# An antibody Fv against a Fusibacter nucleotidyltransferase domain

Target, a nucleotidyltransferase domain-containing protein from an unclassified Fusibacter: MIQNLLQTITPDTILLFGSLVNGQVNDDSDIDLLVVWDENSHLSHSKRRQLLRKSIGLVNFPIDIITCTQDELTKAYSDENSFTHAIIDESEVLYGRLNLTN

Starting Fv, numbered sequentially along each chain: VH: EVKLEESGGGLVQPGGSMKLSCATSGFNSDKDEIDWVRQSPEKGLEWVAEIGSGLLDGATYYAESVKGRFTISRDDSKRRVYLQMNTLRAEDTGIYYCTGVTEYDDPIWYWGQGTLVTVSA VL: DVVMTQTPLSLPVSLGNQASISCRSSQSLEDSDGDKMLHWYLQKPGQSPKLLIYKATNRFSGVPDRFSGSGSGTDFTLKISRVEAEDLGVYFCSQDLSKSPTFGSGTKLEIK

In silico complex, binder last:
């Protein structure tokens, strides 16, 4: 999965989050990926997600993909009391290095 | 099953403020994007603002014509997206639509029915 | 911003005749995957816009096959092969390839 993505794009960071990271796996569990990716930042978020989905290819399990630029990640993380802040803190780095500072 | 319903429009004086609300149903509030688009006779359809998924809190984007005056926000517990409009001008007059996209591969744009905002002295 | 130029602005047509609407963008709307990020909407009187054609050529569910889209790069066309009374309204093209979606000025289809 990650290898296919890396053949096509150059992300800064890939995070795994959600039920697989926190140990709450059930029938509704998805793989949740956050791809920090500064390339093609002029494209819409919907189009960027579509490109990432195509780069991963077909897999035999459900995957949700969210993407952002490094600046967007830093801005979203800046509210220390937010749910997003907590989710990012609980995430697992699958690729690259997590940078949460401006 | 997907439904968007706008409310909160009306008459307001130049320099005034107004808050629009969009009830969202059938959207995944954690992962779907919601936009405001307005329509006027003079400018037609104009994109106004976008709020990203709830996971990226504060990931908001604005057209230059409204930046600094308008604020988009969401309350996922109420399934609502809001547009706070301050320092309103006559050129902000129009029908404001809440819009959204729910699918990855074949995006389907849904539109609410719209709410009229009239900025007039 | 990507400028969307739509012609004509008003299109009177007799029932049963063909109508053709043009949309031109200031930049290519083709992405790296070959998708054409150009969409067509119909706004009937008193209603919000409704999707007709997505990615230049694909009819949305429930749209009659008398509607067809074509084009590439910066030049796109919507055709209605046999205009019916229910087709009256304003047709908009839009792009969502860039961060800021933009729209054509609209073409008002009128029965002559």
């Amino acid at each position: 999965m990650i290898q296919n993505l890396l053949q096509t794009i150059t992300p800064d960071t890939i995070l795994l989050f959600g039920s697989l990271v926190n140990g709450q796996v059930n029938d509704d569990s998805d793989i949740d990926l956050l791809v920090v990716w500064d390339e093609n930042s002029h494209l819409s978020h919907s189009k960027r997600r579509q490109l990432l989905r195509k780069s991963i290819g077909l897999v035999n399990f459900p995957i949700d993909i969210i993407t952002c630029t490094q600046d967007e990640l830093t801005k979203a993380y800046s509210d220390e009391n937010s749910f997003t802040h907590a989710i990012i803190d609980e995430s697992e780095v699958l690729y690259g290095r997590l940078n949460l500072t401006n | 099953e997907v439904k968007l319903e706008e409310s909160g429009g009306g008459l307001v004086q130049p320099g005034g403020s107004m808050k629009l609300s969009c009830a969202t149903s059938g959207f995944n509030s954690d992962k779907d994007e919601i936009d405001w688009v307005r329509q006027s006779p003079e400018k037609g359809l104009e994109w106004v603002a976008e709020i990203g998924s709830g996971l990226l809190d504060g990931a908001t984007y604005y057209a230059e014509s409204v930046k600094g005056r308008f604020t988009i926000s969401r309350d996922d517990s109420k399934r609502r997206v809001y547009l706070q409009m301050n320092t309103l001008r006559a050129e902000d007059t129009g029908i404001y639509y809440c819009t959204g996209v729910t699918e990855y591969d074949d995006p389907i744009w849904y539109w609410g029915q719209g709410t009229l905002v009239t900025v007039s002295a | 911003d990507v400028v969307m130029t739509q012609t004509p602005l008003s299109l009177p047509v007799s029932l049963g005749n063909q109508a053709s609407i043009s949309c031109r963008s200031s930049q290519s709307l083709e992405d790296s995957d070959g998708d054409k990020m150009l969409h067509w909407y119909l706004q009937k009187p008193g209603q919000s816009p409704k999707l007709l054609i997505y990615k230049a050529t694909n009819r949305f569910s429930g749209v009659p096959d008398r509607f067809s889209g074509s084009g590439s790069g910066t030049d796109f066309t919507l055709k209605i092969s046999r205009v019916e009374a229910e087709d009256l309204g304003v047709y908009f093209c839009s792009q969502d390839l860039s961060k800021s979606p933009t729209f054509g000025s609209g073409t008002k289809l009128e029965i002559k």

The site combined a helical stretch from H45 to K54, rich in basic residues, with the loop preceding it (S41 to S44), strand residues including D64, I66 and C68, and a neighbouring surface bearing E72, F83, T84 and I87. Below, antibody residues are marked heavy or light, and unmarked residues belong to the target.

All structures and binding changes were computed, and none was measured at the bench. Each round altered the best design so far, called the parent. The starting Fv had no reliable modelled position on the target.

## The CDR loops and the target surface

In round 1, heavy G58P with light S32R/D96E gave a predicted decrease in binding. Neither parent nor variant settled into a defined pose, so no contact could explain the difference.

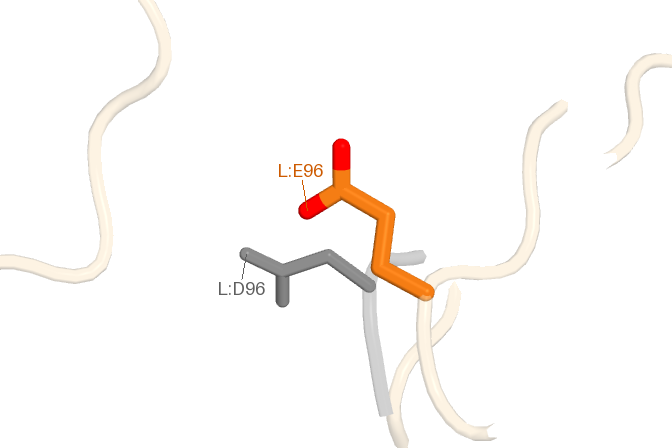
Light D96E, with no target residue near enough to draw; close-ups show old side chains in gray, new ones in orange and target residues in blue. Only one of the repeated predictions is pictured each time, with dashes for its possible hydrogen bonds; some don't hold up in repeat predictions, and the text doesn't count them.

In round 2, heavy K31L with light D33E had essentially no effect on predicted binding. Removing a positive charge and lengthening an acid left the Fv's placement uncertain, and the starting design remained the parent.

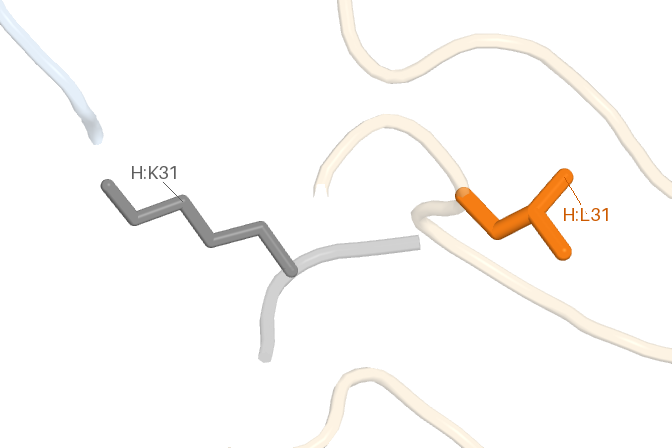
Heavy K31L, with the old binder laid onto the new pose and no target residue within drawing range.

For round 3, heavy G52F/D57N with light L97Y, binding was expected to be stronger than the parent's. A defined pose emerged. Heavy F52 laid a ring against H45, where glycine had offered no side chain, and heavy N57 touched A76 and hydrogen-bonded through backbone with T84. Light Y97 packed against L43 and K47 and paired its backbone with that of S44. The aromatic rings plausibly anchored both chains, though no substitution was tested alone. All three were carried forward.

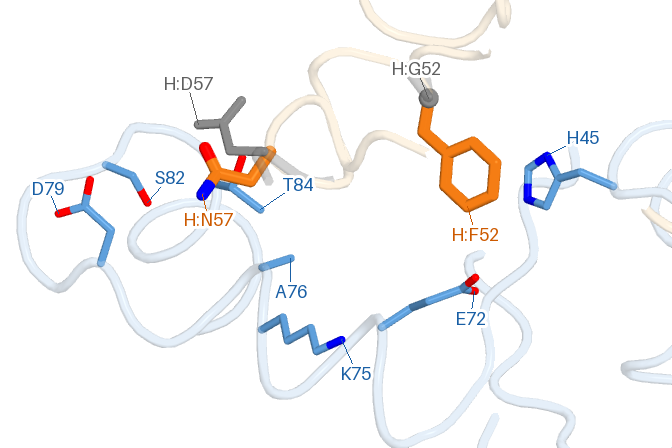
Heavy G52F/D57N, with H45, E72, A76, D79 and T84 among the target residues shown.

In round 4, heavy L56Y with light Y97E/S98G probably lowered affinity sharply, according to the model. The pose was lost. Heavy L56 had rested on I66 and C68, where tyrosine may have been too bulky. Glutamate replaced the light Y97 ring that had covered L43 and K47, while glycine may have loosened the loop at light 98, a position only grazing the target.

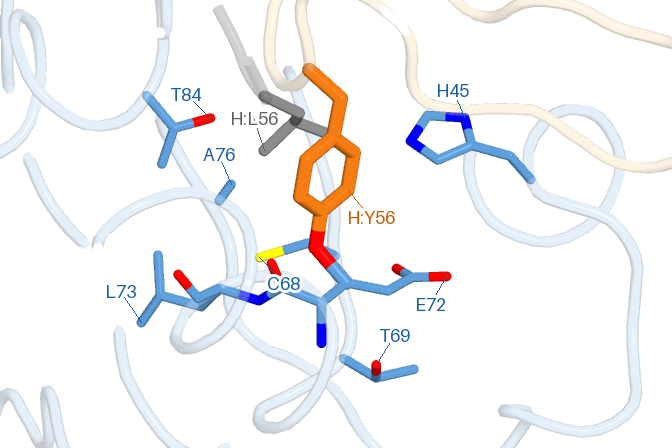
Heavy L56Y near H45, C68, T69 and E72.

Round 5, heavy S53K/N57S, yielded an impaired binder by prediction, again without a dependable pose. Heavy S53 had just brushed I66, an unpromising neighbour for a long, charged lysine. Serine at heavy 57 may also have been too short to preserve the packing on A76.

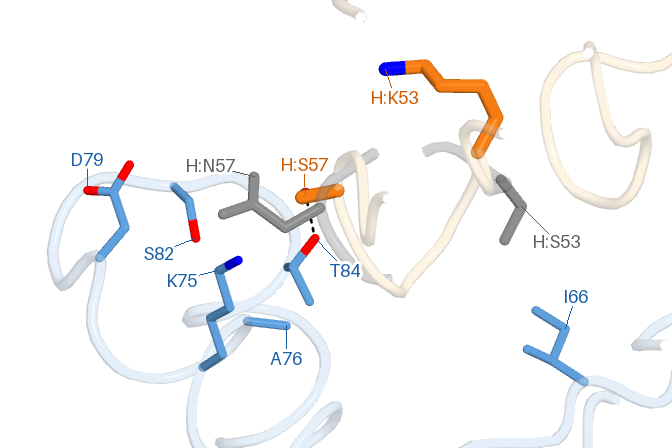
Heavy S53K/N57S with I66, A76, D79 and T84.

In round 6, heavy F52I with light D31N/S98A appeared to weaken modelled binding, and the placement became uncertain. Isoleucine removed the ring that had met H45. Light D31 had formed salt bridges with K47 and K54, which a neutral asparagine could not reproduce despite its similar shape. Either loss could have mattered, whereas light S98 had made little contact.

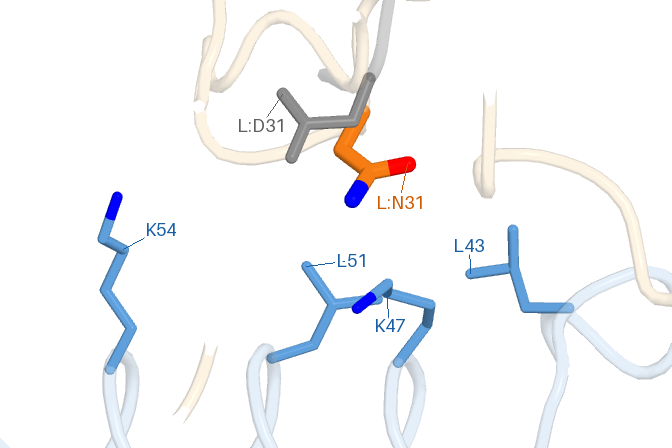
Light D31N beside L43, K47, L51 and K54.

## The heavy chain at F83 and D64

In round 7, heavy G54R/E103V produced a large predicted increase in binding. Heavy R54 kept glycine's backbone hydrogen bond to T84 and added packing on F83, an aromatic partner well suited to arginine. Heavy E103 had made no lasting contact, but valine packed against D64 and formed a backbone hydrogen bond with R53. Removing an acid from beside D64 may have relieved repulsion.

The surrounding contacts shifted too. Heavy D30 reached F83, and heavy D106 packed on S46 and bridged to R49, while heavy K31, Y61 and Y104 lost contacts with R49, E72 and R53, respectively. This variant became the parent.

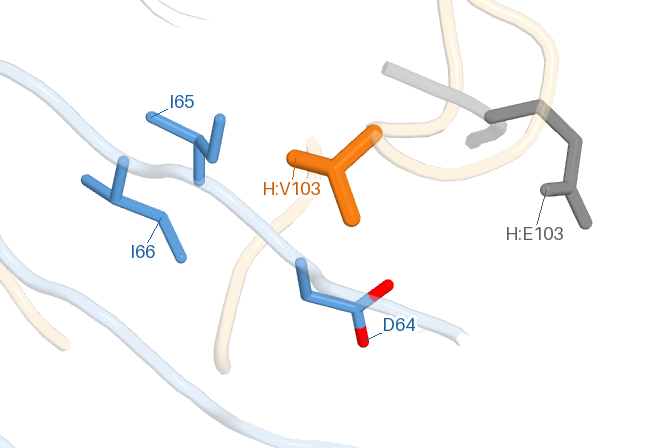
Heavy E103V near D64, I65 and I66, with the old binder laid onto the new pose.

## Around the H45 helix and its preceding loop

Round 8, light D35E/K99S, weakened predicted binding. Light D35 had shared a backbone hydrogen bond with K47, but the longer glutamate only skimmed the helix, and light M37 and K55 both lost touch with Q50. Serine at light 99 preserved the backbone pairing with H42, so the visible losses lay along the helix.

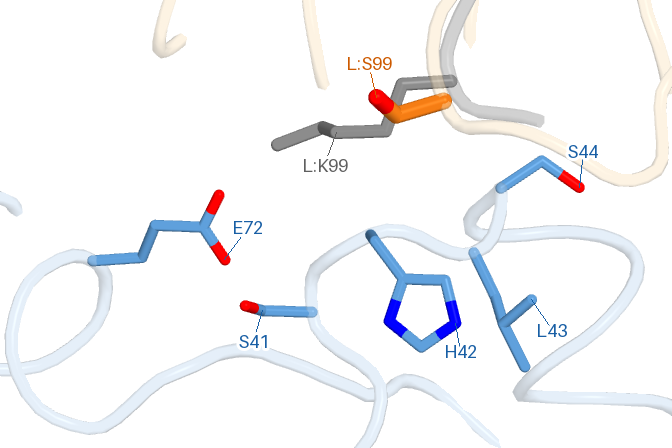
Light K99S alongside target residues S41 to S44 and E72.

For round 9, heavy R54A with light D96K, binding was expected to be much weaker than the parent's. Both positions kept their backbone hydrogen bonds but lost side-chain contacts: alanine no longer reached F83, and lysine gave up the aspartate's hydrogen bond to S46. The lysine also brought positive charge toward an already basic helix. Hydrogen bonds from heavy E33 to H45 and light K55 to Q50 disappeared as well.

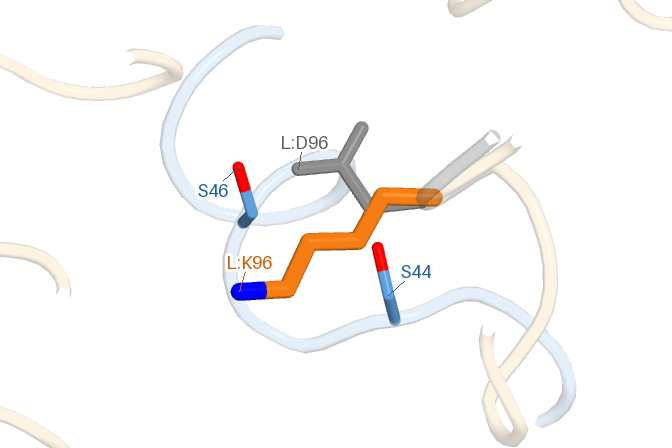
Light D96K next to S44 and S46.

In round 10, heavy G58Y/V101E with light D35E probably left affinity about where it was, according to the model. Heavy V101 had scarcely touched R49, whereas glutamate bridged to it and hydrogen-bonded to S46. Heavy D106, however, lost those same partners, suggesting that one acid had simply displaced another. Light E35 traded the K47 bond for packing on Q50, and heavy 58 stayed out of steady contact. The parent was retained.

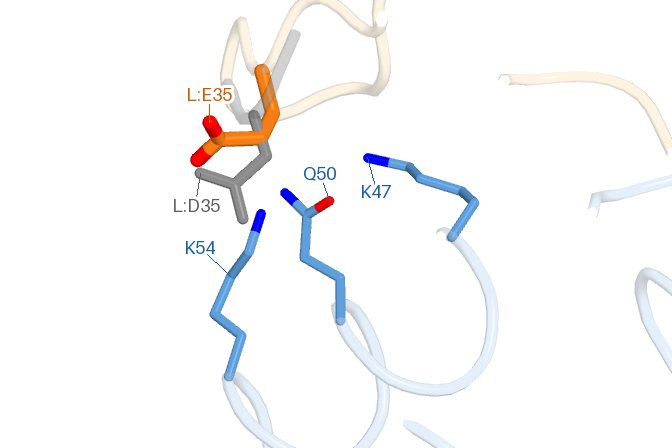
Light D35E facing K47, Q50 and K54.

Round 11, heavy Y104S with light S98Y/K99S, yielded an improved binder by prediction. Tyrosine at light 98 turned a glancing contact into packing on H42 and L43. Light S99 kept its backbone pairing and added hydrogen bonds to the backbone of both residues, a role that suits a short hydroxyl side chain. Since light K99S had also featured in the setback of round 8, any benefit seemed to depend on context.

Neither residue at heavy 104 held a target contact. Heavy E50 gained a hydrogen bond to H45, while light D33 lost packing on K54 and light M37 and K55 let go of Q50. All three substitutions were kept.

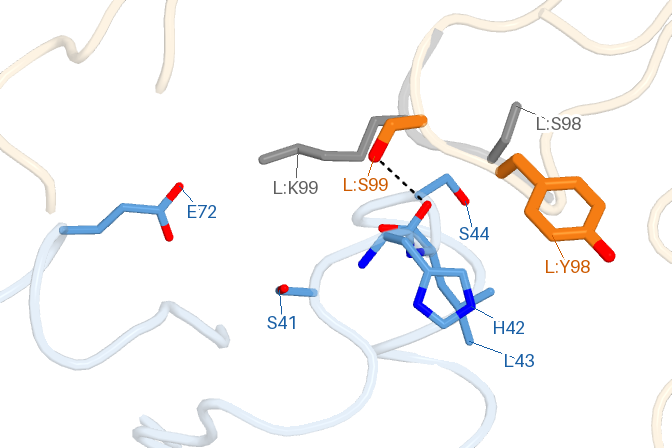
Light S98Y/K99S with target residues S41 to S44 and E72.

In round 12, heavy E50S/L56S with light M37Y appeared to weaken modelled binding severely, leaving no trustworthy pose. The serines shortened the side chains that had hydrogen-bonded to H45 and packed on C68. A rigid tyrosine may also have fitted poorly where flexible light M37 had lain against S46 and K47.

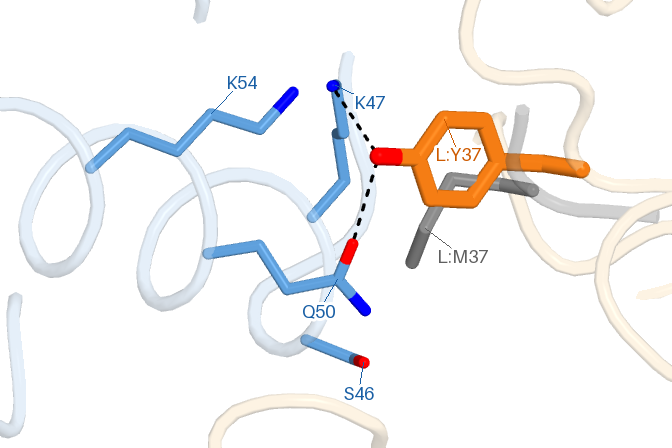
Light M37Y near S46, K47, Q50 and K54.

## The heavy chain across strand and helix

In round 13, heavy D30S/L55E with light S99D gave a large predicted decrease in binding, and the pose dissolved. Heavy L55 had sat among F17, L34, I66 and I87, a hydrophobic cluster where burying glutamate would be costly. Aspartate at light 99 could not donate hydrogen bonds to backbone carbonyls as serine could, and heavy D30S shortened a contact with F83. The buried charge was a likely culprit, but was not tested separately.

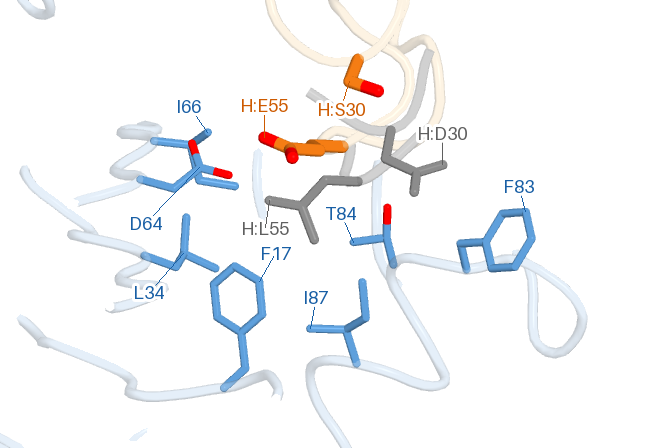
Heavy D30S/L55E with F17, L34, I66, F83 and I87 among the target residues drawn.

Round 14, heavy E33I/G58Y, improved predicted binding. Isoleucine retained packing on H45 but surrendered the glutamate's hydrogen bond to it and a salt bridge with R49. Heavy Y58, like the glycine, made no steady contact, and light S99 gained a bond to the S41 backbone. The contacts did not readily explain the gain, although a nonpolar residue may have been cheaper to bury beside H45. Both substitutions passed into the parent.

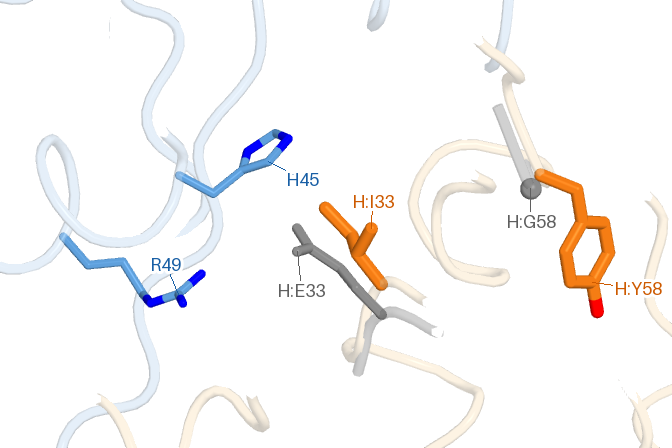
Heavy E33I/G58Y, with target residues H45 and R49.

For round 15, heavy S53G with light D35E/S100P, binding was expected to be on par with the parent's. Heavy 53 and light 100 lacked steady contacts before and after. Light E35 kept packing on Q50 but lost the aspartate's packing and salt bridge with K54. Light D33 picked up packing on K54, and light S99 shed hydrogen bonds to S41 and H42. Nothing was carried forward.

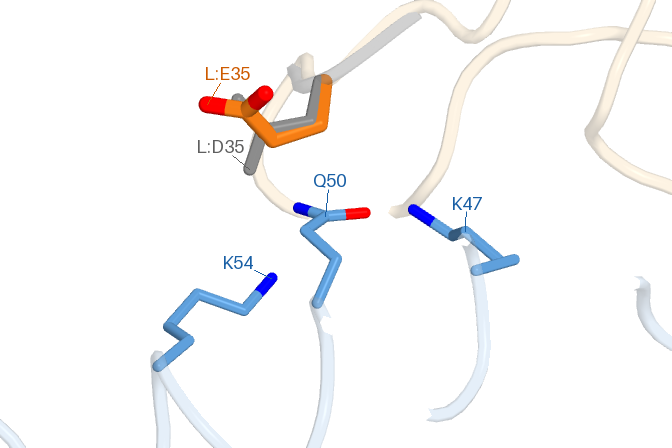
Light D35E opposite K47, Q50 and K54.

In round 16, heavy D30S/F52I/V103T probably lowered affinity, according to the model. Each position gave up packing. Heavy S30 barely reached F83, and heavy I52 held H45 but lost E72. Heavy T103, similar to valine in shape but more polar, kept the backbone bond with R53 while losing R49 and D64. Light D35 also stopped packing on K54, and the parent stood.

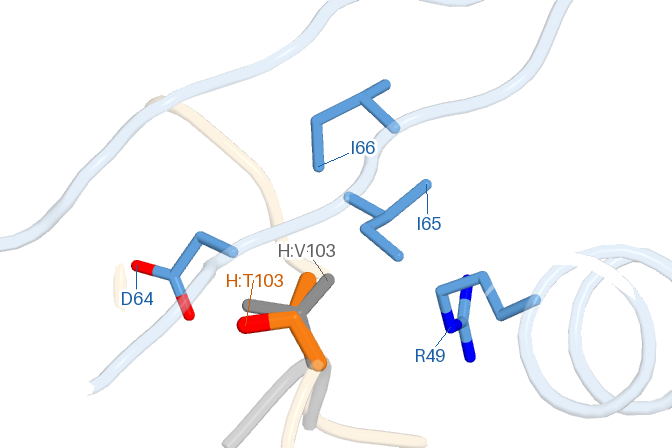
Heavy V103T near R49, D64, I65 and I66.

## The interface as a whole

The best design came from round 14 and carried heavy E33I/G52F/G54R/D57N/G58Y/E103V/Y104S and light L97Y/S98Y/K99S. It had a confidently modelled interface and was predicted to bind far better than the start.

Its sequence: VH: EVKLEESGGGLVQPGGSMKLSCATSGFNSDKDIIDWVRQSPEKGLEWVAEIFSRLLNYATYYAESVKGRFTISRDDSKRRVYLQMNTLRAEDTGIYYCTGVTVSDDPIWYWGQGTLVTVSA VL: DVVMTQTPLSLPVSLGNQASISCRSSQSLEDSDGDKMLHWYLQKPGQSPKLLIYKATNRFSGVPDRFSGSGSGTDFTLKISRVEAEDLGVYFCSQDYYSSPTFGSGTKLEIK

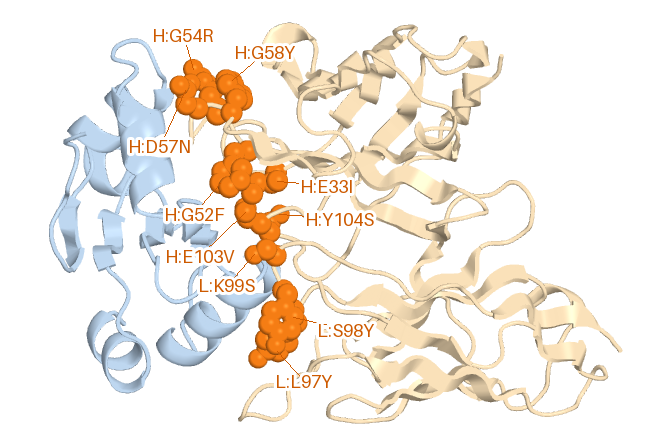
The whole final complex, with the target in pale blue, the binder in pale orange and side chains that differ from the start as orange spheres.

Because substitutions were always made in groups, the preferences at single positions remained inferences. On the heavy chain, the predictions favored leucines at 55 and 56 against the hydrophobic surface of F17, I66, I87 and C68, with asparagine at 57 near A76, D79 and T84. They favored phenylalanine at 52, isoleucine at 33 and glutamate at 50 around H45, arginine at 54 and aspartate at 30 on F83, and valine at 103 beside D64. Heavy K31 complemented D32 and D64, and heavy D106 paired with R49.

On the light chain, they favored aspartates at 31, 33 and 35 facing K47 and K54, methionine at 37 against the helix, and aspartate at 96. Tyrosines at 97 and 98 covered the loop around L43, while serine at 99 bonded to its backbone.

The predictions argued against burying charge at heavy 55, placing lysine at light 96 or heavy 53, removing the rings at heavy 52 and light 97, and replacing heavy L56 with a much larger or smaller polar residue. No variant that lengthened light D35 or added an acid beside R49 came out ahead.